# A nanobody against a Caulobacter DUF3768 protein

The target was a DUF3768 domain-containing protein from an unclassified Caulobacter, possibly one domain of a larger chain. Its site combined strands, loops and part of a helix.

Target sequence: MALTRRVAAVAQLNDEHRAYPGPGWVLSAGVEALGAERRAAITLAVKAYDAFGVDADPIGERSFGAFEAAGCRLVWVIEYYDLNYQHGSLNPGDPRVTRRLLKVMLAEEYRPGVRR

Starting nanobody: QVQLVESGGGSVQAGGSLRLSCAASGYTSSIYAMGWFRQAPGKEREGVAALRTGDGSTYYADSVKGRFTVSLDNAKNTVYLQMNSLKPEDTALYYCAARSNSLPVTINPNIYQYWGQGTQVTVSA

Backbone model:
């Protein structure tokens, strides 16, 4: 129950962040290169993303999605940082100590692990 | 949109100095921050120094504070890393990176969008 409530709090904050494109969103070099019309379509697709399920989001955190838009295969991911973006957040469920960064990238640019 | 080219790497004895350069080209008016990163063999890439172009604010890793200085020449779209009092532990492949987002100055590599090919720095005991 306490773990489920904490995950739900994180998911709600992630949904709020995804709903509001702005300085907390970062487009990859590949996405920036697509031109303004395609970037706008991709932004709308990220805002509208709802393909969360036990297979796609087993933890329920709502921090990642793979999708297609504007003729591209894409991913979005939310990362949790301290207030100065130097290190990871100590508590992603607490916006007083957390800054969220939503990254949108081409699927071929996504490298979970070592290379960025 | 943005290309970065590092230069100035080489071999030096401990206690010596080197100055790295990173020339930016392409849509450089969109660059909000630039930084230096390094990766030693068998280690993770780590942040070294960063600078925001608009306000000149800087950030340094604890391991290089007082020894390294990052600076910017806006007329040449070139960022520099002056490395003094070099130690063998500074041996690494040094990368220049840039970002177009308006986030605060940081040496967190996950924030940076554009990367150079790297220039090798080797410090002998």

Residues are numbered sequentially along each chain, not by an antibody scheme, and belong to the binder unless assigned to the target. Nothing was tested at the bench: all structures and effects on binding were computed.

The nanobody initially bound in the model mainly through its CDR3 loop. The middle of this loop lay against target Tyr81, Tyr85, Gln86 and Leu101, while its ends approached target Val26, Ala29 and Glu32. Each variant was compared with the parent sequence, meaning the best design up to that point. All substitutions were in CDR3 unless noted.

## 1. Position 100

The substitution p.Ser100Thr was computed to be favorable and entered the parent sequence. Serine and threonine both hydrogen-bonded to target Glu32, so the contacts did not explain the gain. Threonine's branched side chain may have held the hydroxyl more steadily.

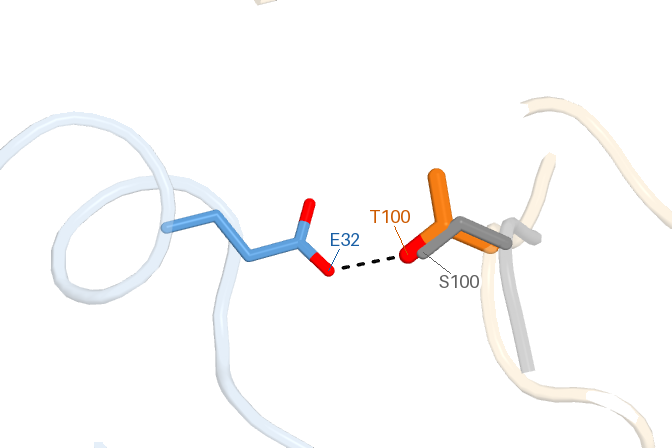
Binder p.Ser100Thr beside target Glu32, with the old side chain gray, the new one orange and target residues blue. In every panel, a dashed line is a polar contact in that particular model; only those that persist from model to model count as bonds in the text.

## 2. Positions 59 and 114

The pair p.Tyr59Arg/p.Tyr114Asp was expected to hurt binding severely. In the parent sequence, Tyr59 of CDR2 rested on target Gln86, while Tyr114 covered target Ala29 and hydrogen-bonded to target Glu32. The variant could not be placed reliably. Aspartate might have repelled the glutamate, but both rings were lost together.

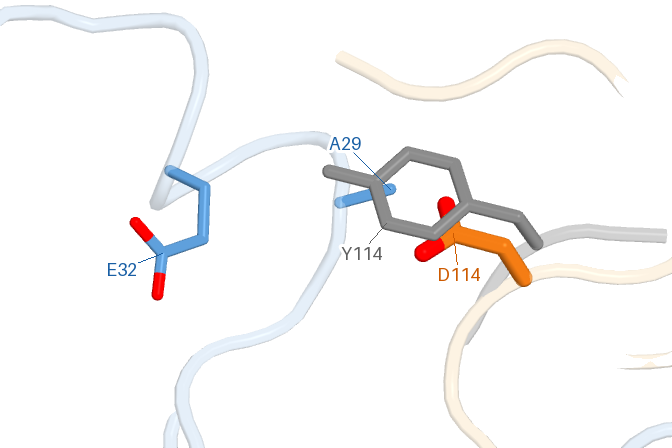
Binder p.Tyr114Asp near target Ala29 and Glu32.

## 3. Positions 101, 113 and 114

Combining p.Asn101Ile/p.Gln113Trp/p.Tyr114Lys was computed to be highly unfavorable, and left the binding mode uncertain. Asn101 had lain against target Val26, and Gln113 had hydrogen-bonded to the target's Leu27 backbone and Glu32. Tryptophan may have been unable to reproduce those bonds, and lysine lacked the ring that covered target Ala29.

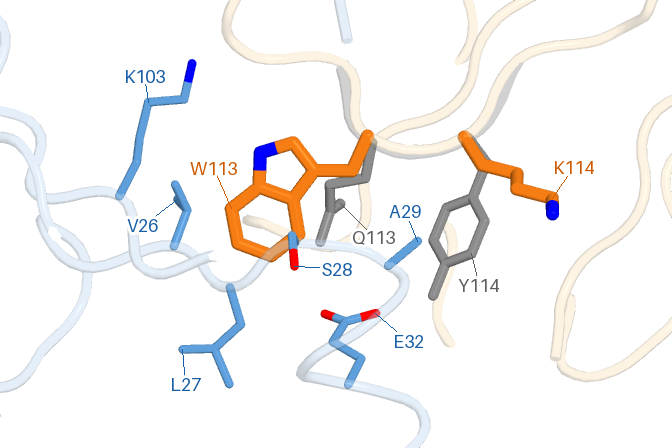
Binder p.Gln113Trp/p.Tyr114Lys laid onto the earlier pose, near target Val26, Leu27, Ala29 and Glu32.

## 4. Position 110

On its own, p.Asn110Asp was expected to hurt. The backbone hydrogen bond to target Lys103 persisted, but the new carboxylate sat close to target Glu79. It probably incurred repulsion without gaining a compensating salt bridge.

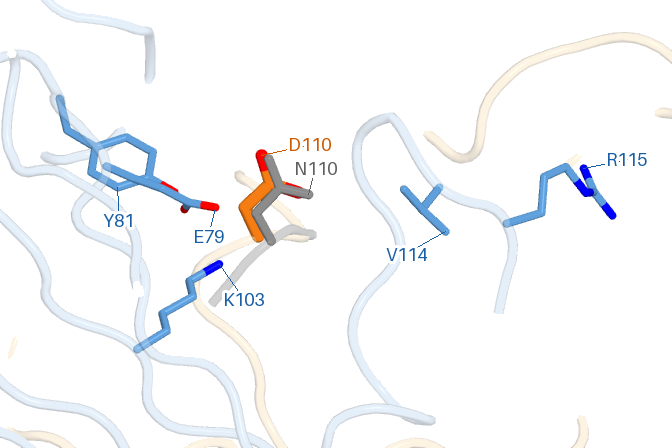
Binder p.Asn110Asp near target Glu79, Tyr81 and Lys103.

## 5. Position 109

The substitution p.Pro109Val was computed to be essentially neutral and was not retained. Neither residue touched the target consistently, although neighboring Asn108 gained a hydrogen bond to the backbone of target Gln86. The loop apparently did not depend on proline's rigidity here.

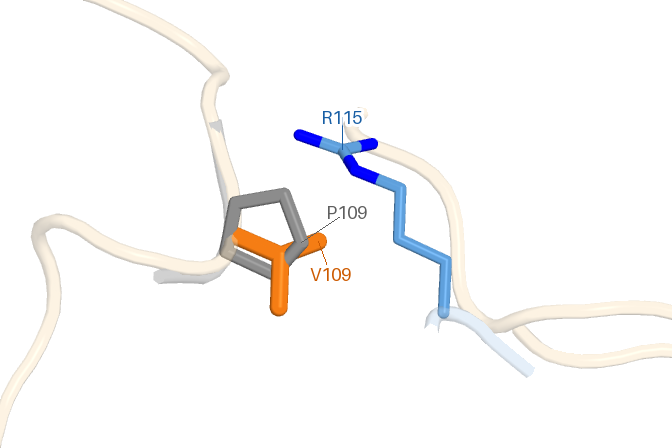
Binder p.Pro109Val with target Arg115.

## 6. Positions 59, 106 and 108

With p.Tyr59Ile/p.Thr106Pro/p.Asn108His, the computed effect was very unfavorable, and no dependable complex emerged. Thr106 had packed against target Tyr85 and hydrogen-bonded to its backbone and to target Gln86, whereas Asn108 had only grazed the site. Proline, lacking both a hydroxyl and a backbone NH, was a plausible cause, though the CDR2 ring was also removed.

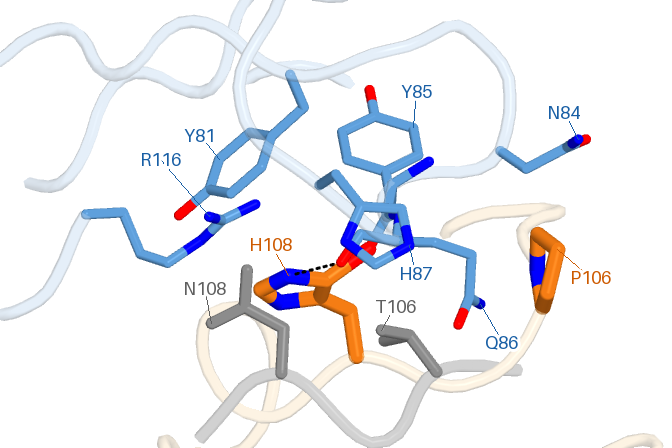
Binder p.Thr106Pro/p.Asn108His near target Tyr81, Tyr85 and Gln86.

## 7. Positions 59 and 114

Together, p.Tyr59Asn/p.Tyr114Leu were expected to hurt greatly. Asn59 in CDR2 scarcely reached target Gln86, and Leu114 kept neither of tyrosine's contacts with target Ala29 and Glu32. Thr100 also lost its bond to that glutamate, while Asn101 and Leu103 gave up contacts with target Val26 and Leu101 and met target Pro23, suggesting that the loop had shifted.

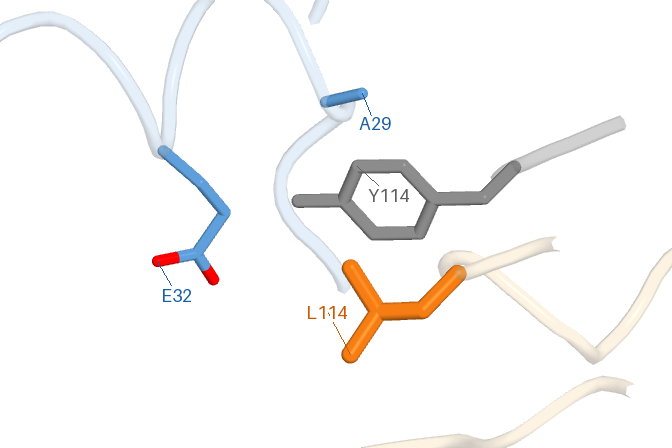
Binder p.Tyr114Leu near target Ala29 and Glu32.

## 8. Position 103

The single substitution p.Leu103Asp was computed to be strongly unfavorable. Leucine had nestled against target Tyr85 and Leu101, and without it the nanobody had no convincing placement. This largely nonpolar patch probably could not repay the cost of stripping water from a carboxylate.

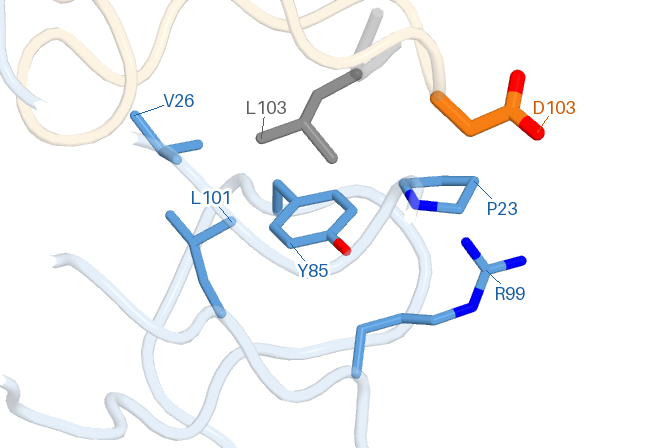
Binder p.Leu103Asp near target Val26, Tyr85 and Leu101.

## 9. Positions 59, 104 and 113

The combination p.Tyr59Asn/p.Pro104Val/p.Gln113Glu was expected to hurt substantially, and its pose was unresolved. It removed the CDR2 ring from target Gln86 and the proline from target Tyr85. It also replaced an amide that hydrogen-bonded to target Glu32 with an acid likely to repel it. These effects could not be separated.

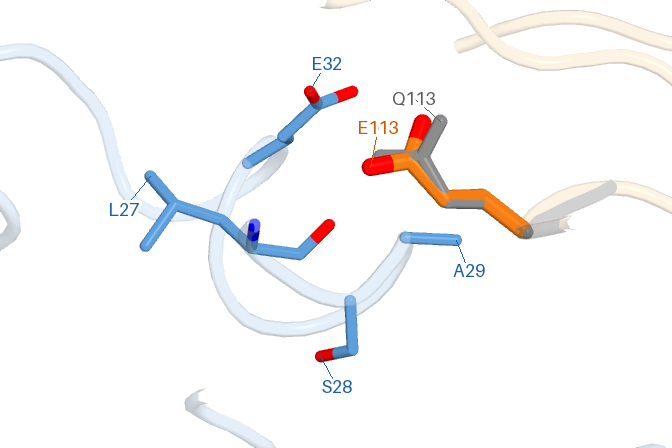
Binder p.Gln113Glu laid onto the earlier pose, near target Leu27 and Glu32.

## 10. Positions 107 and 111

The pair p.Ile107Thr/p.Ile111Val was expected to help, and both were carried forward. Thr107 kept the backbone hydrogen bond to target Gln86 and added another through its side chain. The smaller Val111 stayed on target Leu101 but left target Tyr81, which Asn108 now packed against and Asn110 hydrogen-bonded. Asn108 also bonded to the backbone of target Tyr85.

These gains apparently outweighed the loss of Leu103's contact with target Leu101 and Val105's backbone bond to target Gln86. Neither substitution was tried alone.

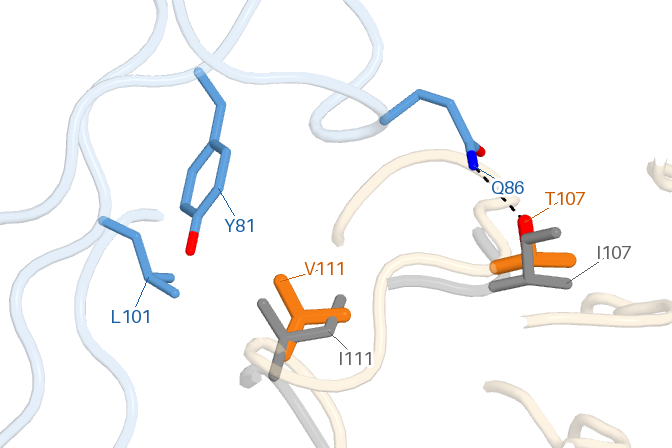
Binder p.Ile107Thr/p.Ile111Val near target Tyr81, Gln86 and Leu101.

## 11. Positions 100, 108 and 114

The variant p.Thr100Lys/p.Asn108Met/p.Tyr114Phe was computed to be markedly unfavorable. Lys100 formed a salt bridge with target Glu32, and Met108 and Phe114 both retained packing. However, methionine lost the hydrogen bond to the target's Tyr85 backbone, and phenylalanine lost the one to target Glu32. The new ion pair seemingly could not replace these directional bonds.

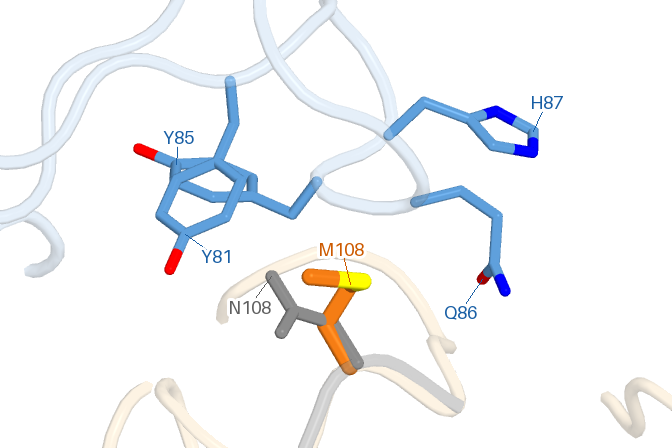
Binder p.Asn108Met near target Tyr81, Tyr85 and Gln86.

## 12. Positions 106 and 108

Although chemically conservative, p.Thr106Ser/p.Asn108Ser was expected to hurt badly. Ser108 still bonded to the backbone of target Tyr85, but Ser106 lost threonine's hold on target Tyr85 and Gln86. Thr107 also let go of target Gln86, and Val111 of target Leu101. The smaller side chains may have left this stretch poorly seated.

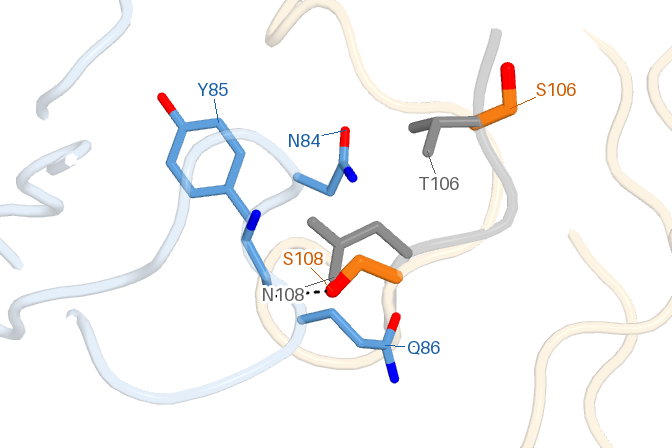
Binder p.Thr106Ser/p.Asn108Ser near target Asn84, Tyr85 and Gln86, with the old binder laid onto the new pose.

## 13. Position 103

Introducing p.Leu103Phe was computed to be very unfavorable. Leucine had touched target Tyr85, whereas phenylalanine also reached target Pro23, Gly24, Val26 and Leu101. The broader contact did not account for the result, though the rigid ring may have crowded the patch.

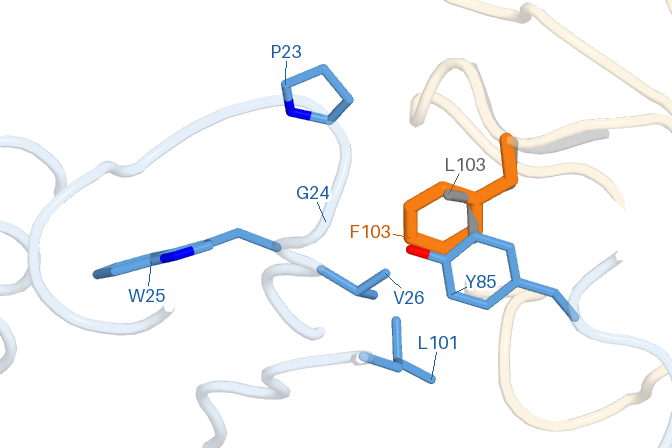
Binder p.Leu103Phe among target Pro23, Gly24, Val26, Tyr85 and Leu101.

## 14. Positions 33, 109 and 110

The set p.Ala33Gly/p.Pro109Val/p.Asn110Glu was computed to be favorable and became the parent sequence. Positions 33, in CDR1, and 109 made no lasting target contact before or after. Asn110 had hydrogen-bonded to target Tyr81 and, through the backbone, target Lys103. Glu110 instead packed against target Glu79 and Tyr81 and formed a salt bridge with the lysine.

Like aspartate earlier, it lay near the negative charge of target Glu79, but its extra methylene may have allowed the offsetting ion pair. Its contribution was not isolated.

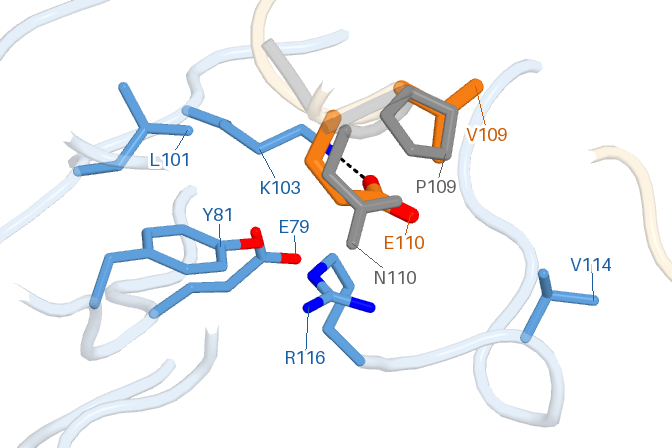
Binder p.Pro109Val/p.Asn110Glu near target Glu79, Tyr81 and Lys103.

## 15. Position 104

By itself, p.Pro104Lys was expected to hurt considerably. Proline had rested on target Tyr85, while lysine found no stable partner. The substitution probably sacrificed both ring packing and a restraint on the loop's shape.

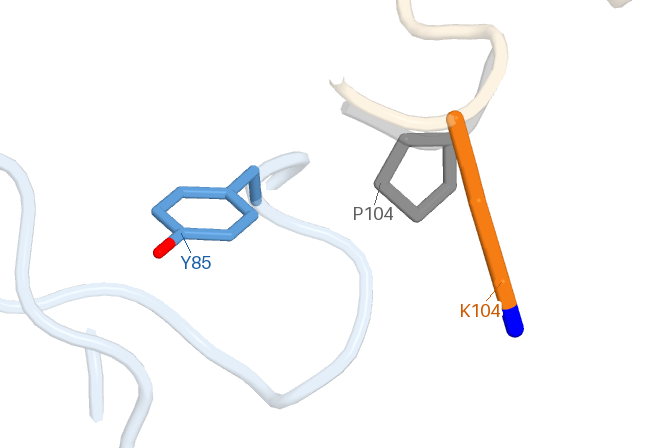
Binder p.Pro104Lys beside target Tyr85.

## 16. Positions 101, 103 and 110

The computed effect of p.Asn101Ser/p.Leu103Phe/p.Glu110Asn was sharply unfavorable. Ser101 only brushed target Val26, and Phe103 again spread beyond target Tyr85. Asn110 recovered its earlier hydrogen bonds but gave up the salt bridge to target Lys103. Because phenylalanine alone had been so costly, the result said little about that bridge.

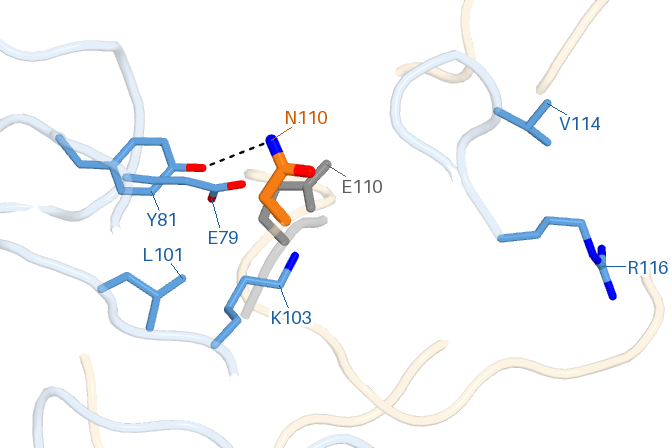
Binder p.Glu110Asn near target Glu79, Tyr81 and Lys103.

## 17. Positions 105 and 107

The pair p.Val105Arg/p.Thr107Arg was expected to hurt heavily, and yielded no trustworthy pose. Val105 had only skimmed target Asn84, but Thr107 had held target Gln86 through backbone and side chain. Long, charged arginines may have disrupted this close polar fit.

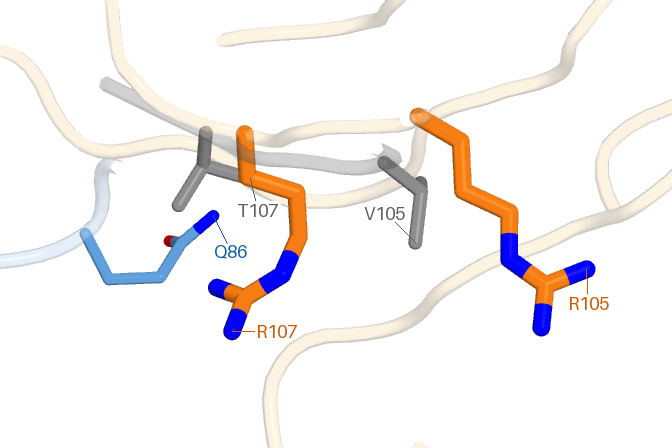
Binder p.Val105Arg/p.Thr107Arg near target Gln86.

## The resulting design and its interface

The best design was variant 14, carrying p.Ala33Gly/p.Ser100Thr/p.Ile107Thr/p.Pro109Val/p.Asn110Glu/p.Ile111Val. It was computed to be far more favorable than the starting nanobody, with a confidently modelled interface.

Final nanobody: QVQLVESGGGSVQAGGSLRLSCAASGYTSSIYGMGWFRQAPGKEREGVAALRTGDGSTYYADSVKGRFTVSLDNAKNTVYLQMNSLKPEDTALYYCAARTNSLPVTTNVEVYQYWGQGTQVTVSA

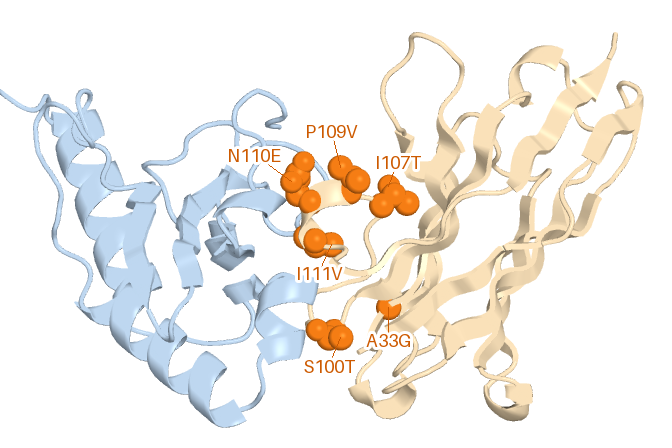
The final complex, with the target pale blue, the binder pale orange and side chains that differ from the start as orange spheres.

The predictions favored compact polar residues along target Tyr85 and Gln86: threonine at 106 and 107 and asparagine at 108, with Tyr59 packed against the glutamine. Around target Glu32, they favored neutral hydrogen-bond donors, namely Thr100, Gln113 and Tyr114. Modest nonpolar side chains suited the hydrophobic patch, with Leu103 and Pro104 on target Tyr85 and Val111 on target Leu101. At 110, the favored design had an acid long enough to reach target Lys103.

The clearest things to avoid, each tried alone, were aspartate or phenylalanine at 103, lysine at 104 and aspartate at 110. Replacing Tyr59, Thr106, Asn108, Gln113 or Tyr114 was also predicted to be costly, though only ever in combination. Overall, the predictions favored small adjustments that preserved the loop's hydrogen bonds and fit over added bulk or positive charge.